The target was the uncharacterized protein MT3158 from Mycobacterium tuberculosis: MVRETRVRVARVYEDIDPDDGQRVLVDRIWPHGIRKDDQRVGIWCKDVAPSKELREWYHHQPERFDEFASRYQEELHDSAALAELRKLTGRSVVTPVTATRHVARSHAAVLAQLLNGR

The starting binder was an antibody Fv: VH: EVQLVESGGGLVKPGGSLRLSCAASGFTFSDYFMHWVRQTPEKRLEWVATISDTGSITYFPDSVKGRFTISRDNAKNSLYLQMNSLRAEDTAVYYCARVADYYDLPYTFTIDVWGQGTTVTVSS VL: DIVMTQTPLSLSVTPGQPASISCKSSQRLENSDDDTFLNWYLQKPGQSPQLLIYYLSIRYSGVPDRFSGSGSGTDFTLKISRVEAEDVGVYYCMQDFTDPYTFGGGTKVEIK

The predicted pose of the binder on its target:
Amino acid sequence: MVRETRVRVARVYEDIDPDDGQRVLVDRIWPHGIRKDDQRVGIWCKDVAPSKELREWYHHQPERFDEFASRYQEELHDSAALAELRKLTGRSVVTPVTATRHVARSHAAVLAQLLNGR
Amino acid sequence: EVQLVESGGGLVKPGGSLRLSCAASGFTFSDYFMHWVRQTPEKRLEWVATISDTGSITYFPDSVKGRFTISRDNAKNSLYLQMNSLRAEDTAVYYCARVADYYDLPYTFTIDVWGQGTTVTVSS
Amino acid sequence: DIVMTQTPLSLSVTPGQPASISCKSSQRLENSDDDTFLNWYLQKPGQSPQLLIYYLSIRYSGVPDRFSGSGSGTDFTLKISRVEAEDVGVYYCMQDFTDPYTFGGGTKVEIK
Repeated sequence: MVRETRVRVARVYEDIDPDDGQRVLVDRIWPHGIRKDDQRVGIWCKDVAPSKELREWYHHQPERFDEFASRYQEELHDSAALAELRKLTGRSVVTPVTATRHVARSHAAVLAQLLNGR
Repeated sequence: EVQLVESGGGLVKPGGSLRLSCAASGFTFSDYFMHWVRQTPEKRLEWVATISDTGSITYFPDSVKGRFTISRDNAKNSLYLQMNSLRAEDTAVYYCARVADYYDLPYTFTIDVWGQGTTVTVSS
Repeated sequence: DIVMTQTPLSLSVTPGQPASISCKSSQRLENSDDDTFLNWYLQKPGQSPQLLIYYLSIRYSGVPDRFSGSGSGTDFTLKISRVEAEDVGVYYCMQDFTDPYTFGGGTKVEIK
């Protein structure tokens, strides 16, 4: 079996790692300075990103990460976008990609945990 | 204390070249995108260049594209602007500028720290 | 290129009175999710610019709550509810919606 059980996370502004498999941009907003055909993005799955309201509520308050993660998981309940992302993990290693440097306290980290979880 | 200190400004003839430096301190320089922004004698502010935190992406307005190059040395906490084929309209105070690193808004290019500026004068 | 037009060019304000600065863009500064990419800077006499407001309406750390930003589409406003002597300087709006990133021409605020 070549598929690993761990979902990785990467920044869009970093070089592609050969072990990334299918890269998926999980930000709602397209990253500045990245062309639409840039290979670093892979697939753009913007609909899996947190709502604008949740993103703005979290924005300046990293101490809220646990509550952010809980509310984000609630938004993802019955998400078609999350279901599509899970299908990709069944075929290959999937790497969620985000513009933020703060990967450990980001929605991409929550997604990685969900995709690895159970 | 976060600081950005520019140097390398001066008087140069049209068609000449100049290299600006910016020394960063008080923060993890390699974590931040950086701009150069200039202020003309008429006090207008103009974006000049942007470089990504790793240095892998650079971009410029058409007014300086092909004449200016932005670079960084993260080991030395330094940002550079190489200016070639200088023209009178490049006369300005040049600011080193740090792009804000907002937690969930990494796609804004808001400037949260400005340097002191270095003056470039292009004249005969 | 997005042209940013500020009015008025200058204001003279009695301390304690409100001030309002207009910034108009040549195109909309919002994406389909209503994120609005508009910032305000203040350059006090003899100083470098400093951030006041970003993302349309968020005050930067340490900025007094008498400063507020608002607007939509192409029309944006910075308000100072009660001008103080330390508020003197030139105010610039700036769009970071798309490159080239562009600034307004500035509005000078003075105490009368």

The site was mostly loops, rich in arginine and histidine. Heavy-chain CDR3 reached across target His32, Arg55, His59, His60 and the stretch from Ala99 to Arg105, while heavy-chain CDR2 met target Arg11, Tyr13, Gly33 and Arg40. The light chain shared target His32 and His59 and lay against the helix carrying Lys52 and Glu56.

All structures and binding outcomes here were computed predictions, not measurements. Numbering is sequential along each chain, and the parent sequence means the best design at that point.

## Design 1

This design combined heavy-chain F33I+Y103M+P106H with light-chain Y54T. Heavy-chain Phe33 had rested on target Tyr13, Tyr103 among target Tyr58, Pro62, His102 and Arg105, and Pro106 on target Ala99 and Thr100. Light-chain Tyr54 had hydrogen-bonded to target His59 and His60.

Predicted affinity fell far below that of the starting sequence, which remained the parent. No reliable pose emerged, so the damage could not be traced to any one substitution.

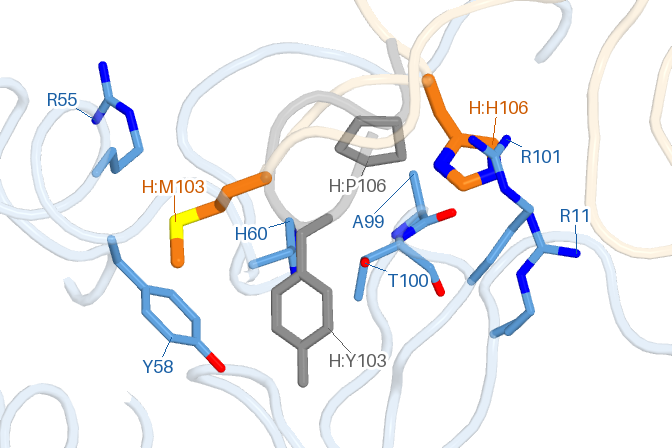
Heavy-chain Y103M+P106H near target Tyr58, Ala99 and Thr100, with old side chains gray, new ones orange and target residues blue. Each close-up shows one of several predicted models, with close polar atoms joined by dashes; the text counts only contacts that most of the models share.

## Design 2

Heavy-chain Y103W replaced only that tyrosine, which had also hydrogen-bonded to target Thr100 and Arg105. The complex was predicted to be tighter, and this became the parent sequence.

The tryptophan lay against target Pro62 and His102 without those hydrogen bonds. Its broader ring may have suited that surface, but the reduced contacts did not explain the gain.

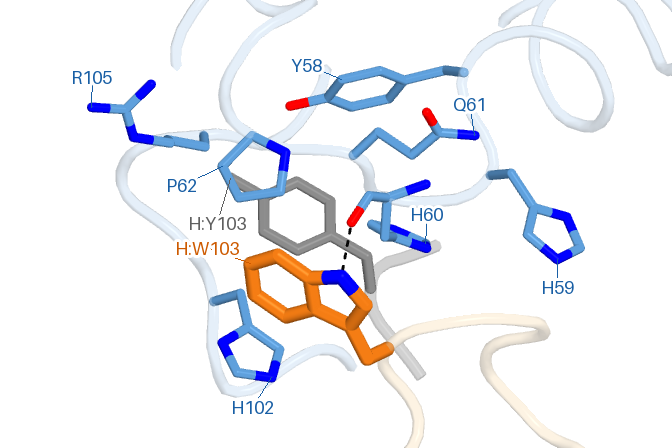
Heavy-chain Y103W beside target Pro62, His102 and Arg105.

## Design 3

Heavy-chain D31E+W103Y lengthened an aspartate salt-bridged to target Arg101 and reverted the tryptophan on target Pro62 and His102. Modelled binding was essentially unaltered, so the parent sequence stayed.

The glutamate kept the salt bridge but lost a backbone hydrogen bond, while the tyrosine added contact with target His60 and Arg105. Gains and losses may have cancelled.

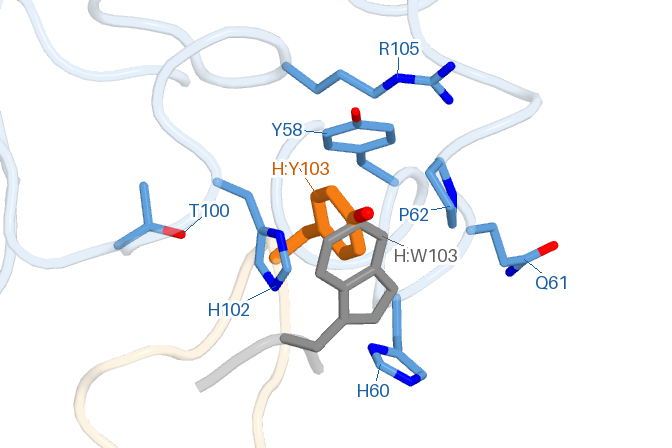
Heavy-chain W103Y beside target His60, Pro62 and His102.

## Design 4

Heavy-chain F109K put lysine where a phenyl ring had leaned on target His32. The binder was expected to bind worse and was dropped.

Lysine still reached that histidine, but a flexible, charged chain was probably a poorer partner for it than a flat ring. Heavy-chain CDR2 also lost contacts with target Tyr13, Gly33 and Arg40.

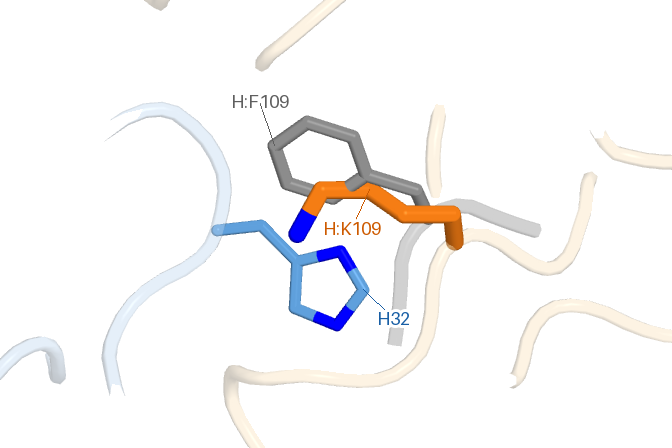
Heavy-chain F109K beside target His32.

## Design 5

Heavy-chain D104G+T108L replaced an aspartate lying against target His59 and a threonine grazing target His32. Predicted affinity rose, and both substitutions were carried forward.

Neither new residue made much contact, but heavy-chain Leu105 regained target His59, and heavy-chain Tyr107 packed against and hydrogen-bonded to target Arg55. The loop may have settled better, through either substitution or both.

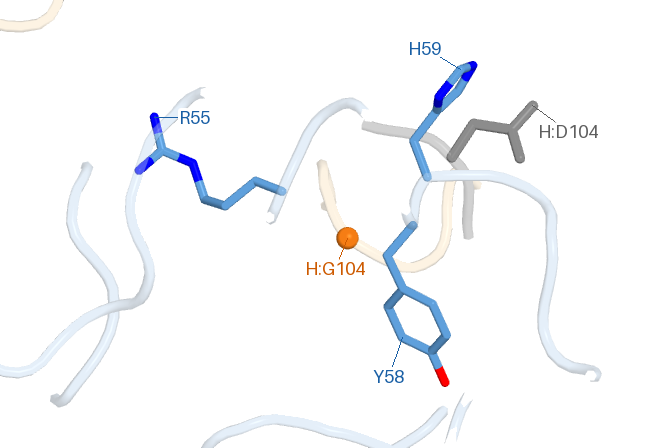
Heavy-chain D104G near target Arg55, Tyr58 and His59, with the old binder overlaid on the new pose.

## Design 6

Heavy-chain S56R+W103Y replaced a serine hydrogen-bonded to the target Tyr13 backbone and the tryptophan touching target His59, Pro62, His102 and Arg105. The modelled complex was about as tight as with the parent sequence, which was retained.

The arginine formed salt bridges with target Glu14 and Asp15, and the tyrosine occupied much the same site as the tryptophan. Contacts lost elsewhere, with target Ile29 and Arg55, may have offset the new charge pairs.

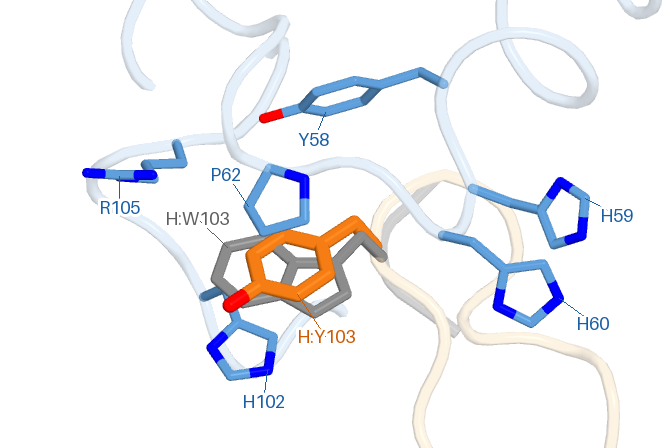
Heavy-chain W103Y among target Tyr58, His59 and Pro62.

## Design 7

Heavy-chain S56R+I57V+A100L+W103Y repeated that pair, shortened an isoleucine touching target Gly33, Ile34 and Arg40, and enlarged an alanine with no stable contact. Computed binding was slightly reduced, and nothing was kept.

The arginine paired with target Asp15, the valine met target Tyr13 and Ile34, and the leucine found no partner. CDR3 contacts with target His59, Ala99 and His102 thinned, perhaps because the loop shifted.

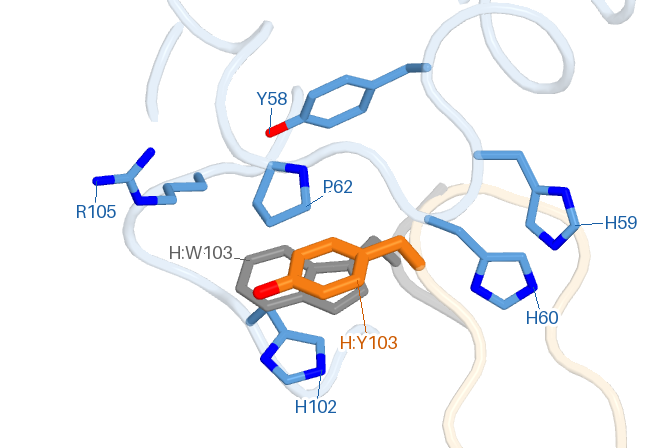
Heavy-chain W103Y near target His60, Pro62 and His102.

## Design 8

Heavy-chain I57V, at the same isoleucine, joined light-chain D34G+I58F+Y101F. Light-chain Asp34 had made a backbone hydrogen bond to target Lys52, Ile58 had brushed target His59, and Tyr101 had hydrogen-bonded to target His32. This design was predicted to bind better and became the parent sequence.

Light-chain Phe58 now lay against target Glu56 and His59, plausibly covering surface that isoleucine had missed, though it was never tested alone. The valine touched target Tyr13 and Gly33, the glycine made little contact, and light-chain Phe101 stayed on target His32.

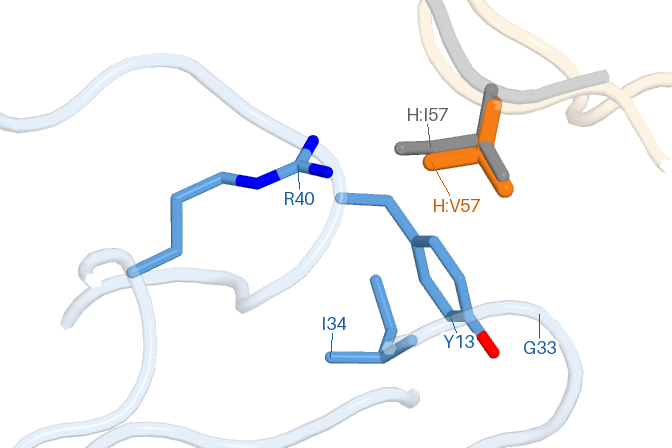
Heavy-chain I57V among target Tyr13, Gly33, Ile34 and Arg40.

## Design 9

Light-chain F101Y restored the hydroxyl on the ring contacting target His32. Predicted affinity was neither raised nor lowered appreciably, so phenylalanine stayed.

The hydrogen bond to that histidine returned, but presumably only repaid the cost of taking both groups out of water.

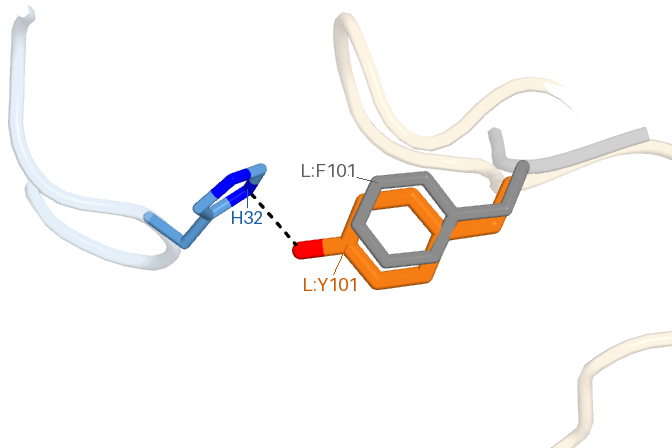
Light-chain F101Y beside target His32.

## Design 10

Light-chain Y54T shortened the framework residue that hydrogen-bonded to target His59 and His60. The complex was predicted to be looser, and the substitution was discarded.

Threonine made no lasting target contact, probably because its hydroxyl could not reach as far. The same loss may have contributed in Design 1.

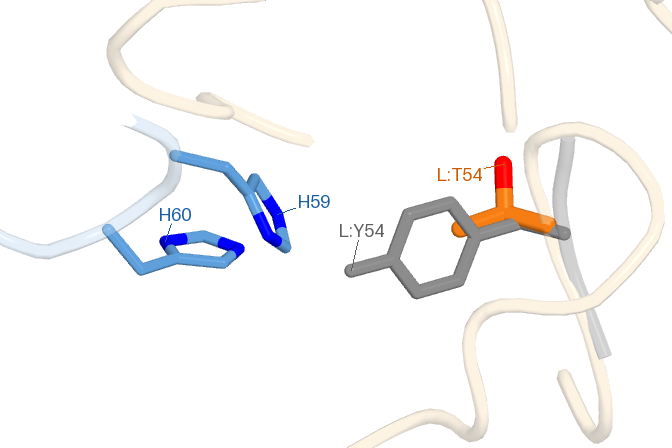
Light-chain Y54T near target His59 and His60.

## Design 11

Heavy-chain Y102S+P106Y came with light-chain F58H+F97T. The tyrosine had touched target His59 and His60, while the proline now lacked a stable contact. Light-chain Phe58 had covered target Glu56 and His59, and Phe97 had skimmed target His32. Modelled binding was about unchanged, and the parent sequence stood.

The new tyrosine hydrogen-bonded to target Asp27 and His107, the serine to target His59, and the histidine to target Glu56. These bonds may have balanced the aromatic packing lost around target His59.

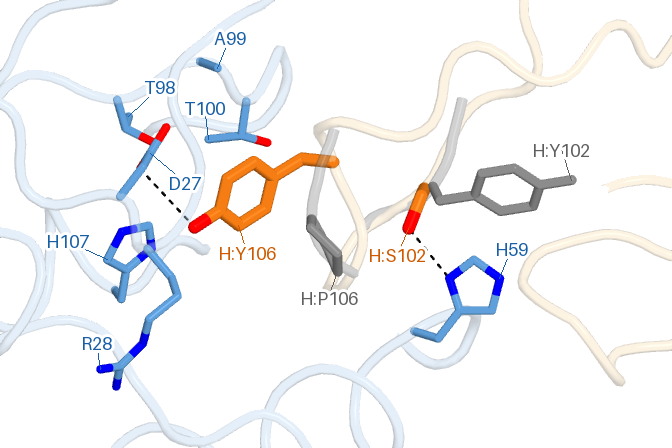
Heavy-chain Y102S+P106Y near target Asp27, His59 and His107, with the old binder overlaid on the new pose.

## Design 12

Heavy-chain S56R+T58S+W103Y changed the serine bonded to target Tyr13, a threonine without stable contacts, and the tryptophan on target His60, Pro62, His102 and Arg105. The design was expected to bind about equally well and was not adopted.

The arginine again paired with target Asp15, and the tyrosine added target Tyr58. Heavy-chain Leu105 left target His59, possibly cancelling any benefit.

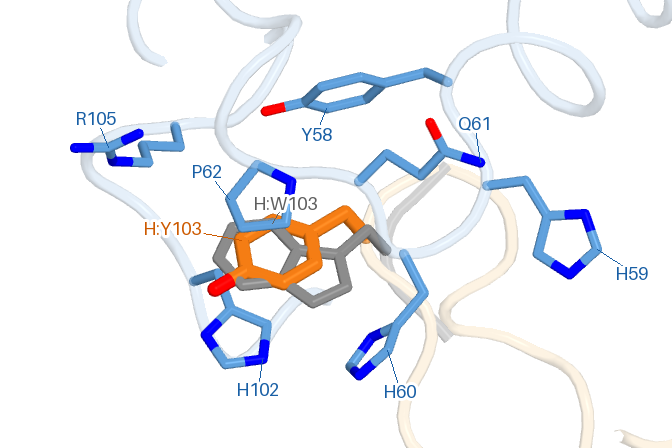
Heavy-chain W103Y among target Tyr58, His60 and Arg105.

## Design 13

Heavy-chain W103Y and light-chain F101Y reverted that same tryptophan and the phenylalanine on target His32. Predicted affinity rose slightly, making this the parent sequence.

Heavy-chain Tyr103 added packing against target Tyr58 and hydrogen bonds to target His102 and the His59 backbone. Light-chain Tyr101 regained its hydrogen bond, but had been neutral alone, which pointed to the heavy-chain change. Given Design 2, the preferred ring there apparently depended on the surrounding sequence.

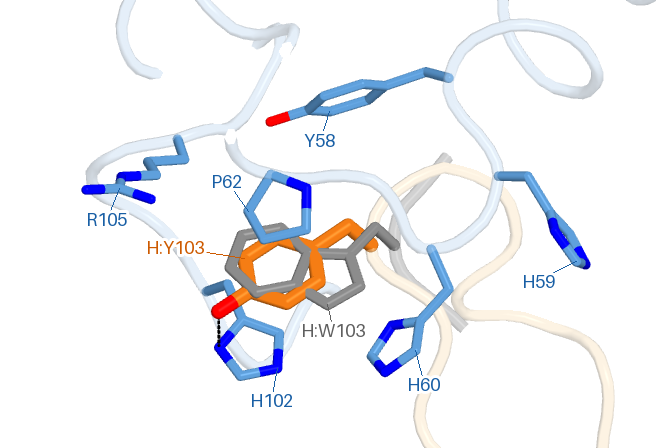
Heavy-chain W103Y beside target Tyr58, His59 and His102.

## Design 14

Heavy-chain S56R was paired with light-chain P100S+Y101F. The serine had bonded to the target Tyr13 backbone and the tyrosine to target His32, while the proline had no regular partner. The modelled complex was slightly tighter, and all three were carried forward.

The arginine salt-bridged target Asp15, the phenylalanine stayed on target His32, and the new serine made no stable contact. The charge pair may have helped, although earlier designs containing it had shown no gain.

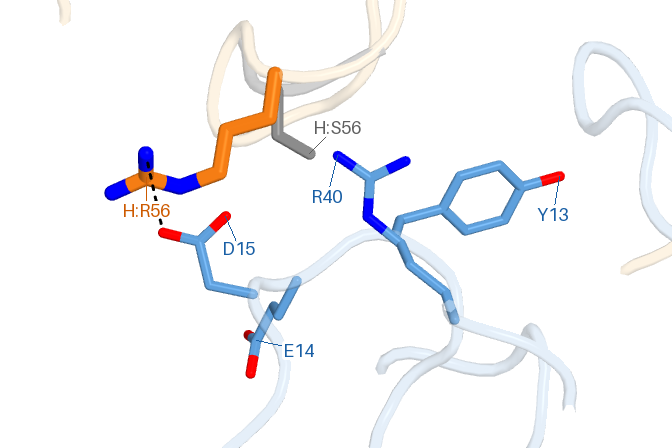
Heavy-chain S56R near target Tyr13, Glu14 and Asp15.

## Design 15

Heavy-chain F33Y+D101E+L105M came with light-chain D33E. Heavy-chain Phe33 had touched target Tyr13 and Arg101, Asp101 had bonded to target His60, Arg101 and His102, and Leu105 had met target Arg55 and His59. Light-chain Asp33 had bridged target Arg28 and Arg55. Predicted binding was greatly reduced, and the design was dropped.

The heavy-chain glutamate lost the salt bridge to target Arg101, and the light-chain one lost target Arg55. The tyrosine traded target Tyr13 for Arg11, and the methionine traded target Arg55 for Glu56. Conserving charge was apparently not enough, though no single cause was isolated.

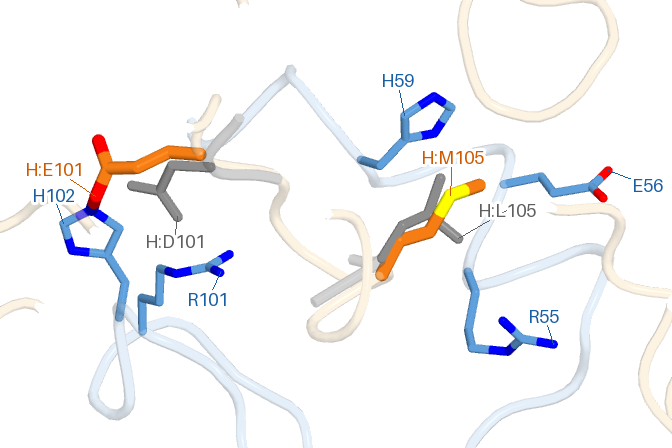
Heavy-chain D101E+L105M near target Arg55, His59, Arg101 and His102.

## Design 16

Heavy-chain F33D+R56Y replaced the ring on target Tyr13 and Arg101 and the arginine paired with target Asp15. The design was expected to bind worse, so the parent sequence stayed.

The aspartate salt-bridged target Arg11, and the tyrosine lay against target Glu14 and Asp15. The new bridge probably could not repay losing both the ring packing and the old bridge.

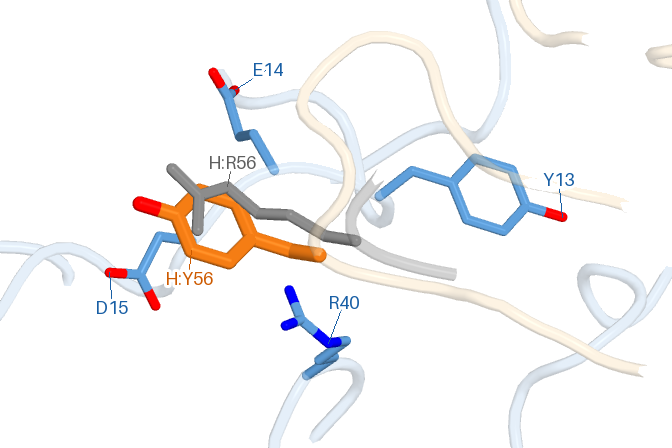
Heavy-chain R56Y beside target Glu14 and Asp15.

## Design 17

Heavy-chain D53E+D101W changed the aspartates salt-bridged to target Arg11 and Arg101, respectively. Computed affinity was lowered, and neither was kept.

The glutamate preserved its bridge, whereas the tryptophan touched target Arg101 and His102 without polar bonds. Removing an acid from this basic patch seemed the likelier cause.

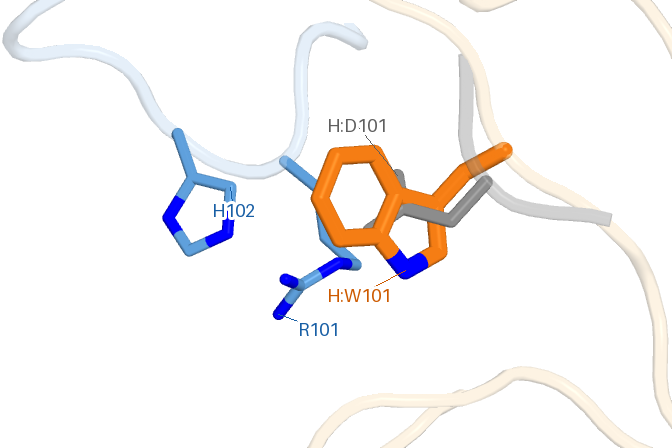
Heavy-chain D101W beside target Arg101 and His102.

## Design 18

Heavy-chain Y102F+F109L altered the tyrosine on target His59 and His60 and the phenylalanine on target His32. The complex was predicted to be looser, and the parent sequence was retained.

Both replacements kept their partners, but heavy-chain Asp101 lost its bonds to target His60 and Arg101. As in Design 4, removing the ring beside target His32 may have mattered, though the missing hydroxyl could also have contributed.

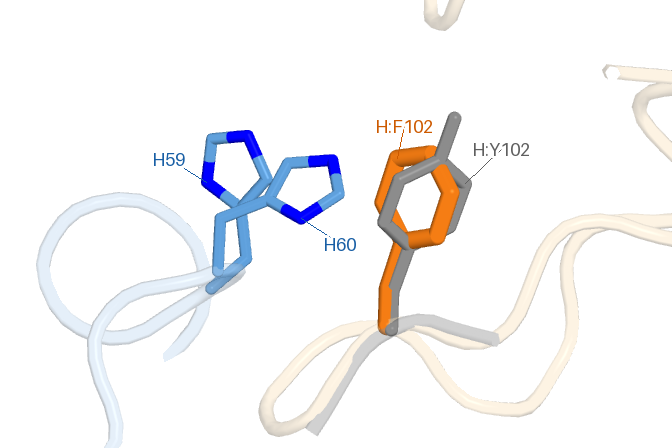
Heavy-chain Y102F beside target His59 and His60.

## What the predictions favored

The best overall was Design 14, predicted to bind far better than the start: VH: EVQLVESGGGLVKPGGSLRLSCAASGFTFSDYFMHWVRQTPEKRLEWVATISDTGRVTYFPDSVKGRFTISRDNAKNSLYLQMNSLRAEDTAVYYCARVADYYGLPYLFTIDVWGQGTTVTVSS VL: DIVMTQTPLSLSVTPGQPASISCKSSQRLENSDGDTFLNWYLQKPGQSPQLLIYYLSFRYSGVPDRFSGSGSGTDFTLKISRVEAEDVGVYYCMQDFTDSFTFGGGTKVEIK

It carried heavy-chain S56R+I57V+D104G+T108L and light-chain D34G+I58F+P100S+Y101F.

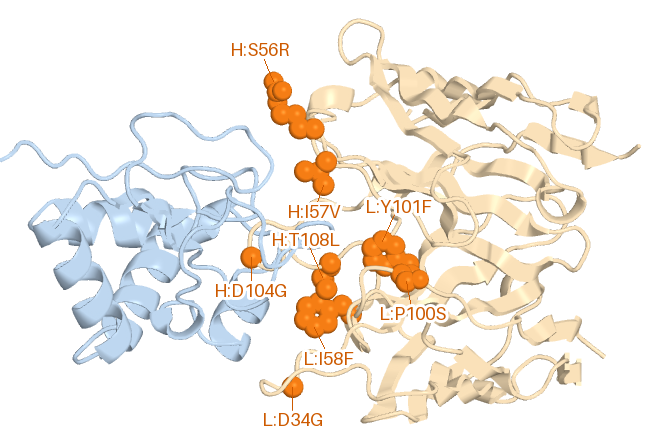
The final complex, with the target pale blue, the binder pale orange and side chains differing from the start as orange spheres.

The predictions favored aromatic rings against the target's histidines. Heavy-chain Phe109 and light-chain Phe101 or Tyr101 met target His32, while light-chain Tyr54 and Phe58 covered target His59. Heavy-chain position 103 took tyrosine or tryptophan against target Pro62 and His102, and heavy-chain Phe33 supplied another ring against target Tyr13 and Arg101.

They also favored short acids facing the arginines: heavy-chain Asp53 at target Arg11, heavy-chain Asp101 at target Arg101, and light-chain Asp33 at target Arg28 and Arg55. Heavy-chain Gly104 and Leu108 helped as a pair, apparently through their neighbours, while support for heavy-chain Arg56 at target Asp15 was modest.

The clearest things to avoid were lysine at heavy-chain 109 and threonine at light-chain 54, each unfavorable alone. Every design replacing heavy-chain Phe33 or Asp101 also lost predicted affinity, though always alongside other substitutions. An extra hydrogen bond or salt bridge was no guarantee of a predicted gain.